Designing a helical minibinder for an excisionase family protein

A surface that mixes aromatic and aliphatic side chains with arginines poses a double problem: a binder has to cover the nonpolar groups while leaving the charged ones either water or a partner. The target here, an excisionase family DNA binding protein from Intrasporangiaceae, presented such a surface.

The target sequence, possibly one domain of the protein, was: MGLLMASRLDDLFAPYGEHLTTKELGEIFGVSEPTVRRWLASGVIPAYKVGTSWVILAAEVRDWMEEQRNQ

The starting design, a minibinder of 76 residues, was: SEEEEAAARAFERLMERLREFLLEFLRREAEEAGLDPDSEETRRAIEAIANSIVVPLTVAYVYARLEAEERRRQQQ

A model of the two together, with the target as the first chain:
């Protein structure tokens, strides 16, 4: 049940490293990179703004997605 | 699969249309409330509200896709 979906979510993230680019985040969500940039700018996804760039931690995004499901 | 990709593109277009509707709706509500819809503060608030609706729906769609994949694996 929940373990099967957690396993599927892990598989979704498996091709990526510890840090995600905005393009890779778009691939995970199935949306365009401009859409991802709008989401990051609005603060609805866990990420860190460093200068003009985004630092996106795969584990934090994965955990955040799991929290969305459990609400 | 080709069918899943088409569905994903359709969902993204639907979310874009929903976002545009929300932005327009919230701008009208802001004007009726006496706010300047073009001020930076008001624009940021409107965008944040719109994204707070659209993003969880997109996450829900990701889970629906994963559930569909699991059903296919079990059917072999």
């Amino acid at each position: 049940m929940g373990l099967l979906m957690a396993s599927r979510l892990d598989d979704l993230f498996a091709p990526y490293g510890e840090h995600l680019t905005t393009k890779e985040l778009g691939e995970i969500f199935g949306v365009s990179e401009p859409t991802v940039r709008r989401w990051l700018a609005s603060g609805v996804i866990p990420a860190y703004k460093v200068g003009t760039s985004w630092v996106i931690l795969a584990a934090e995004v994965r955990d955040w997605m799991e929290e969305q499901r459990n609400q | 699969s080709e069918e899943e990709e088409a569905a994903a593109r359709a969902f993204e277009r639907l979310m874009e249309r929903l976002r545009e509707f929300l932005l327009e709706f919230l701008r009208r509500e802001a004007e009726e409330a006496g706010l300047d819809p073009d001020s930076e503060e008001t624009r940021r608030a409107i965008e944040a509200i719109a994204n707070s609706i659209v993003v969880p729906l997109t996450v829900a769609y990701v889970y629906a896709r994963l559930e569909a994949e699991e059903r296919r694996r079990q059917q072999q």

All structures and binding outcomes were predicted by computer, and none was measured. Each candidate was made from the best design so far, called the reference, and compared with it.

The first candidate carried V55L and Q74R, both in the binder's second helix. Val55 had rested against target Trp39, Val44 and Trp64, while Gln74 grazed target Leu4. With these swaps installed, the design was predicted to be an inferior binder, and it was dropped. Both new residues kept the same partners. Some packing appeared elsewhere, but binder Glu70 lost its salt bridge to target Arg8. Neither swap could be blamed individually.

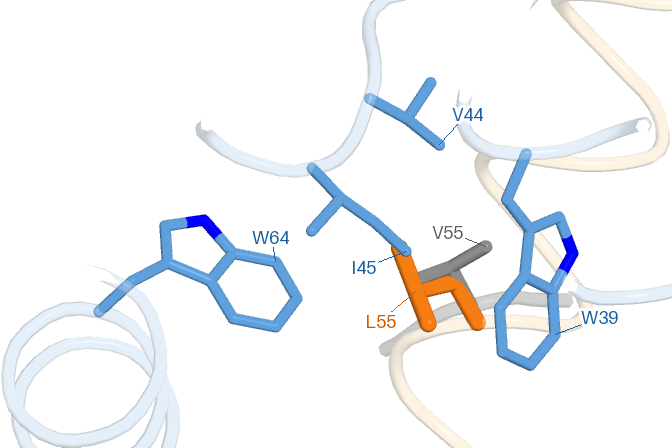
V55L beside target Trp39, Val44 and Trp64, with the old side chain gray, the new one orange and target residues blue. These views use one predicted model apiece and draw its polar contacts as dashes; some don't hold up in repeat predictions, and the text doesn't count them.

The next swap was Y63F, in the second helix. Tyr63 had lain against target Met65 and Arg69 and hydrogen bonded to the backbone of Met65 and Glu66. The variant was expected to bind more tightly than the reference, and replaced it. Phe63 gave up the hydrogen bonds, kept the packing and reached target Leu9. In this background the hydroxyl may not have repaid the cost of leaving water.

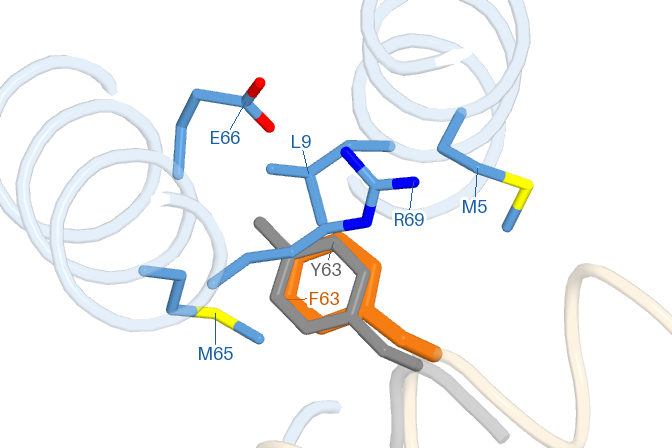
Y63F among target Leu9, Met65, Glu66 and Arg69.

Another candidate joined E12L and E16K, in the first helix, with F63I. Glu12 had touched target Val31 and hydrogen bonded to the Ser32 backbone, Glu16 had brushed target Ser32 and Thr35, and Phe63 had met target Leu9, Met65 and Arg69. Modelled target engagement was greatly reduced, so the reference stood. Leu12 lost the hydrogen bond, Lys16 found no lasting partner, and Ile63 exchanged target Leu9 and Met65 for Met5. Losing either the polar bond or the ring could have been costly.

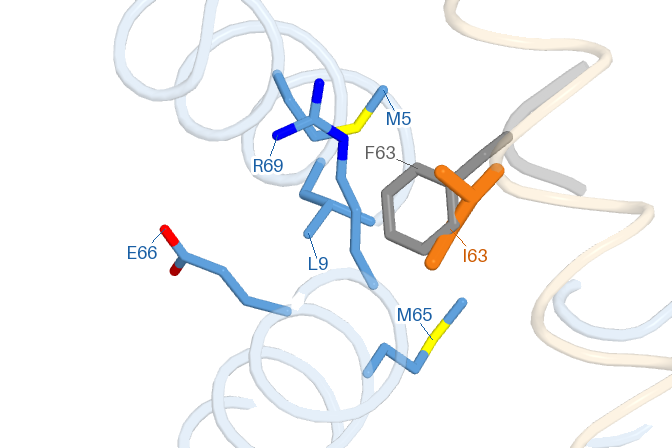
F63I among target Met5, Leu9, Met65 and Arg69.

R19H changed a first-helix arginine that lay against target Arg38, bringing like charges together. With histidine there, predicted affinity held about steady, and the swap was not kept. His19 still touched Arg38, which gained a salt bridge to binder Glu47. Relieving the repulsion apparently counted for little by itself.

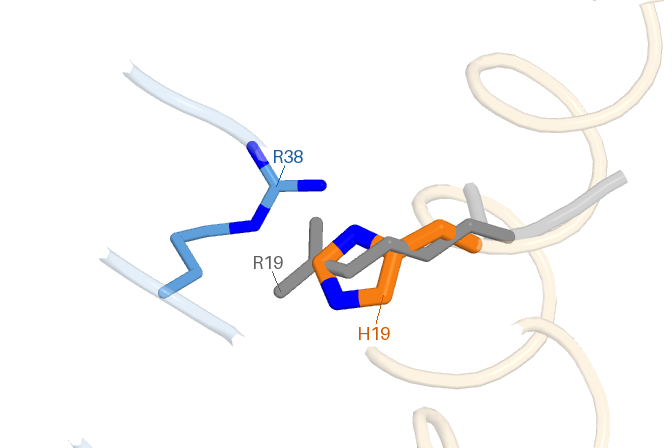
R19H next to target Arg38.

E12V, E16H and L66E came next. Glu12 had engaged target Val31 and Ser32, Glu16 had skimmed target Ser32 and Thr35, and Leu66, in the second helix, had leaned on target Arg8, Leu9 and Leu12. The trio was predicted to impair binding severely and was discarded. The binder could not be placed reliably on the target, so no new contacts could be read. A carboxylate beside two leucines was one plausible cause, and the loss of Glu12 another.

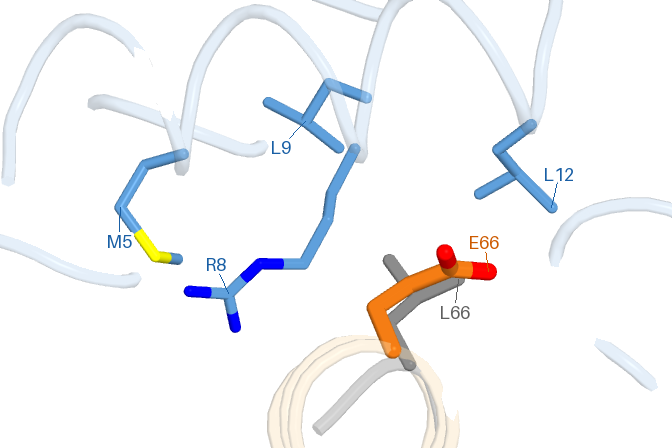
L66E with target Met5, Arg8, Leu9 and Leu12.

The following candidate combined R19H, A48V and V55L. Arg19 had faced target Arg38, Ala48 in the second helix had no regular partner, and Val55 had touched target Trp39 and Trp64. With all three installed, the design was predicted to be a superior binder and became the reference. His19 hydrogen bonded to Arg38, Val48 just reached target Ser42, and Leu55 added target Val44 and Ile45. Binder Asn51 and Thr58 also gained contacts. Since R19H alone had been neutral and V55L had appeared in a poorer candidate, the benefit may have come from Val48 or from the combination.

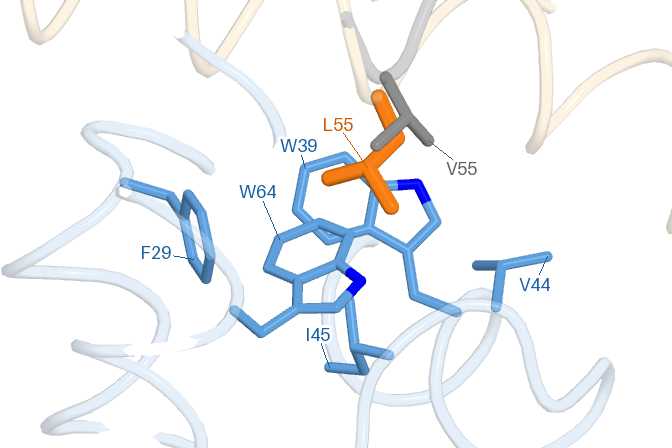
V55L among target Phe29, Trp39, Val44, Ile45 and Trp64.

E70D shortened a glutamate, late in the second helix, that both packed against target Arg8 and formed a salt bridge with it. The variant was expected to bind about as well as the reference, which stayed. Asp70 kept the bridge without the packing, and binder Arg73 now touched Arg8. Either length of acid seemed adequate.

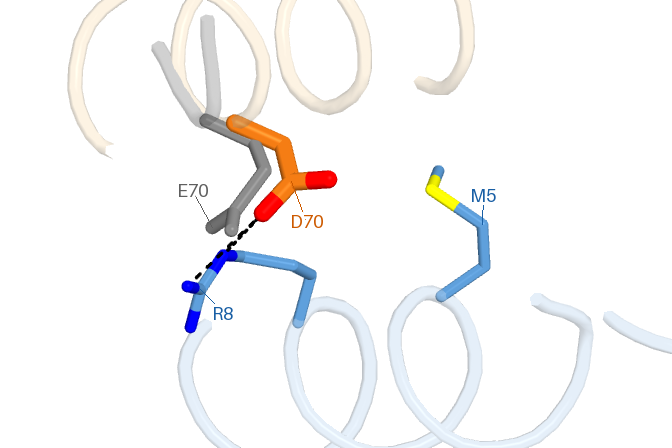
E70D near target Met5 and Arg8.

N51D and P56S were paired in the second helix. Asn51 had touched target Trp39 and Val44 and hydrogen bonded to Ser42 and the Arg38 backbone, while Pro56 had no stable target contact. Computed engagement improved, and both swaps were carried forward. Asp51 formed a salt bridge with Arg38 while keeping the Ser42 bond and the packing, and binder Leu55 reached target Phe29. The charge pair was a likely contributor. Ser56 stayed clear of the target, but removing a proline, which cannot donate a backbone hydrogen bond, may also have steadied the helix.

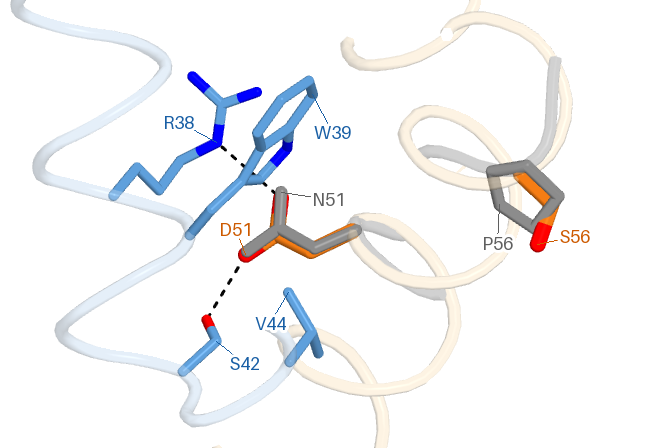
N51D and P56S with target Arg38, Trp39, Ser42 and Val44.

S52A and E67D altered the same helix, where Ser52 had grazed target Val44 and Glu67 had rested on target Met5. With both swaps, predicted affinity was about unchanged, and neither was retained. Ala52 grazed Val44 as before, and Asp67 scarcely reached Met5, suggesting that this methionine contact mattered little.

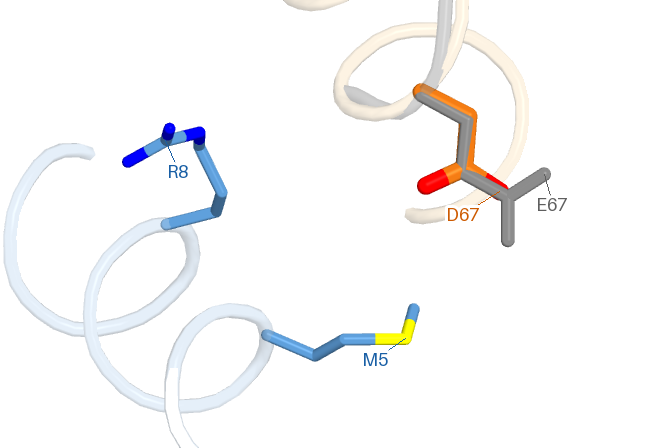
E67D near target Met5 and Arg8.

D51L replaced the aspartate that paired with target Arg38, hydrogen bonded to Ser42 and touched Trp39 and Val44. The swap was predicted to weaken binding greatly, and Asp51 stayed. Leu51 merely packed against Trp39 and Ser42. Binder His19 also lost Arg38, and Leu55 lost target Phe29, although binder Glu12 gained hydrogen bonds. This single swap showed that position 51 mattered, probably because leucine, though similar in size, could not sustain the polar network around Arg38.

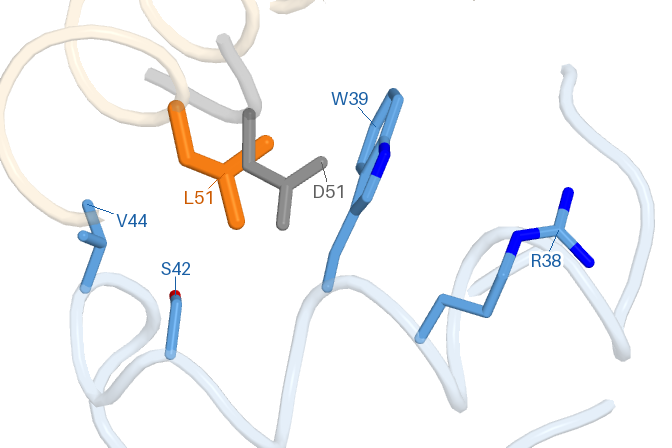
D51L with target Arg38, Trp39, Ser42 and Val44.

A6R was then tried with F63Y. Ala6, in the first helix, had no consistent partner, and Phe63 had contacted target Leu9, Met65 and Arg69. With these installed, the design was modelled as a roughly equivalent binder and was set aside. Arg6 found no partner either, while Tyr63 traded Leu9 for a hydrogen bond to the Met65 backbone. Phenylalanine's earlier advantage may have depended on its background or been offset by Arg6; the contacts did not settle this.

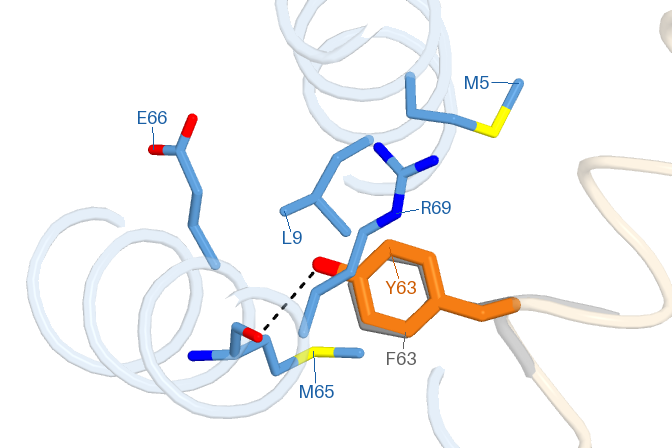
F63Y among target Leu9, Met65 and Arg69.

E47K, R65H and L66G all fell in the second helix. Glu47 had brushed target Ser42, Arg65 had skimmed target Ile28 and Phe29, and Leu66 had packed against target Leu9. The variant was expected to bind less tightly than the reference and was dropped. Lys47 still brushed Ser42, His65 and Gly66 only grazed target Arg8, and binder Glu67 gained a salt bridge to target Arg69. Glycine removed the Leu9 contact and generally destabilizes helices, making it a reasonable but unproven suspect.

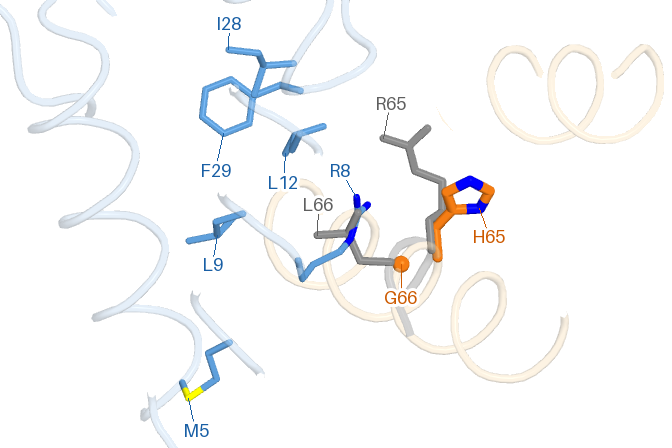
L66G and R65H with target Arg8, Leu9, Ile28 and Phe29.

F63W enlarged the ring that lay against target Leu9, Met65 and Arg69. Predicted engagement was comparable to that of the reference, so Phe63 remained. Trp63 kept those partners, added target Met5 and Glu66, and hydrogen bonded to the Met65 backbone, while binder Leu55 lost target Phe29. The site appeared to accommodate a larger ring without rewarding it.

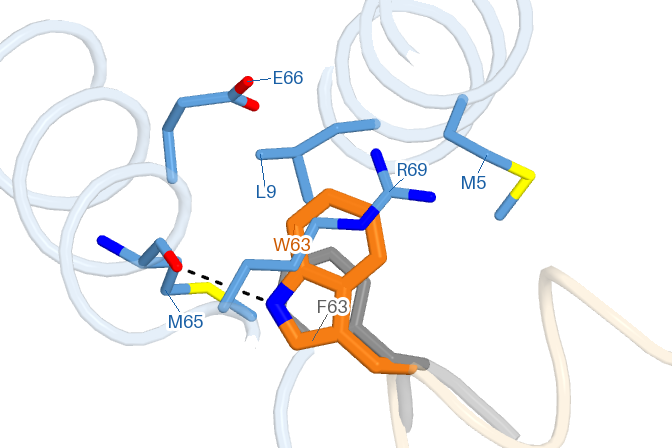
F63W among target Met5, Leu9, Met65, Glu66 and Arg69.

A further candidate carried E12H, L55E and E70R. Glu12 had engaged target Val31 and Ser32, Leu55 had sat among target Phe29, Trp39, Val44, Ile45 and Trp64, and Glu70 had paired with target Arg8. With these swaps, computed affinity fell sharply, and the reference stood. His12 hydrogen bonded to the target's Gly30 backbone instead of Ser32, and Arg70 lost touch with the target. Glu55 found a hydrogen bond to target Gln68 but stayed in largely nonpolar surroundings. Burying a charge and reversing another were both plausible penalties, although no swap was isolated.

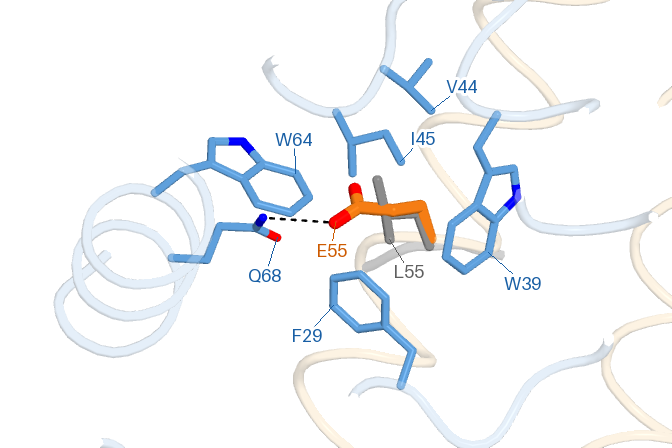
L55E among target Phe29, Trp39, Val44, Ile45, Trp64 and Gln68.

R44K and S52Q followed in the second helix. Binder Arg44 had touched target Ser42 and hydrogen bonded to the backbone of Ala41 and Ser42, while Ser52 had grazed target Val44. The pair was predicted to make little difference to binding and was not adopted. Lys44 kept only the Ala41 bond, and Gln52 remained marginal, so the Ser42 backbone bond seemed dispensable.

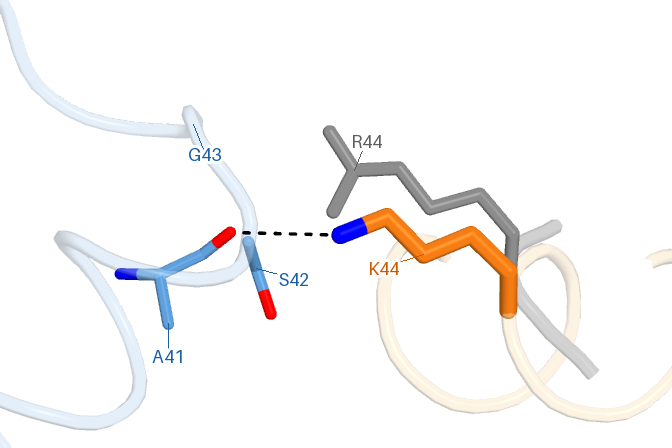
R44K beside target Ala41, Ser42 and Gly43.

H19Y came with V48I. His19 had touched and hydrogen bonded to target Arg38, and Val48 had brushed target Ser42 and Val44. With both installed, the design was predicted to be a roughly equivalent binder, and the reference was kept. Tyr19 lay against Arg38 without the hydrogen bond, while Ile48 settled onto Ser42. The changes may each have been minor, or may have cancelled.

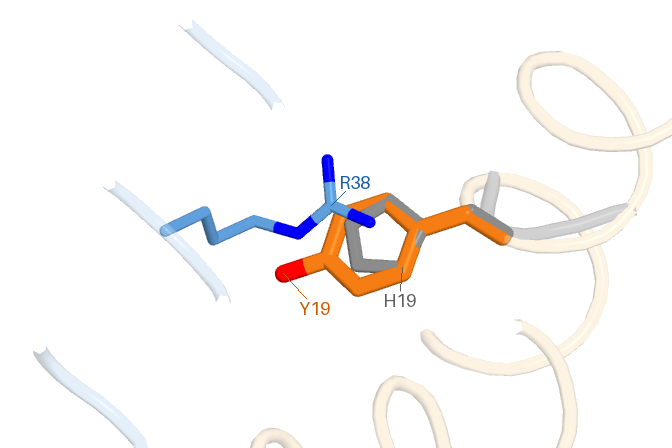
H19Y next to target Arg38.

The best design overall carried R19H, A48V, N51D, V55L, P56S and Y63F. It was predicted to bind far better than the start, with a confidently modelled interface.

Its sequence was: SEEEEAAARAFERLMERLHEFLLEFLRREAEEAGLDPDSEETRRAIEVIADSIVLSLTVAYVFARLEAEERRRQQQ

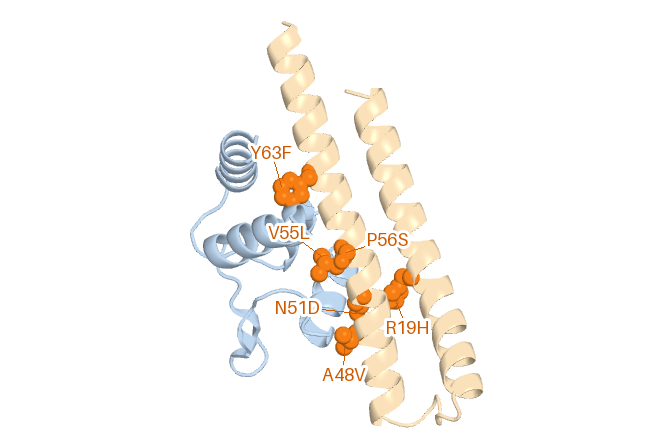
The whole final complex, with the target pale blue, the binder pale orange and side chains that differ from the start as orange spheres.

Taken together, the predictions favored a second helix with a nonpolar face flanked by acids. Binder Leu55 occupied the target cluster around Trp39 and Trp64, and Thr58, Val59 and Val62 covered target Phe29. Position 63 suited an aromatic ring against target Met65 and Arg69, with phenylalanine sufficient, and binder Leu66 covered target Leu9. The clearest single preference was for Asp51 over leucine opposite target Arg38 and Ser42, while either acid served at position 70 opposite target Arg8. Binder Glu12, His19 and Arg44 added hydrogen bonds. The last two tolerated substitutes, but every candidate that lost Glu12 fared far worse, always alongside other swaps.

The predictions argued against a nonpolar residue at position 51 and, less directly, against acids at 55 or 66, glycine at 66, loss of the ring at 63 and a positive charge at 70. They favored side chains matched to the local chemistry of the target, and extra contacts alone did not ensure a gain.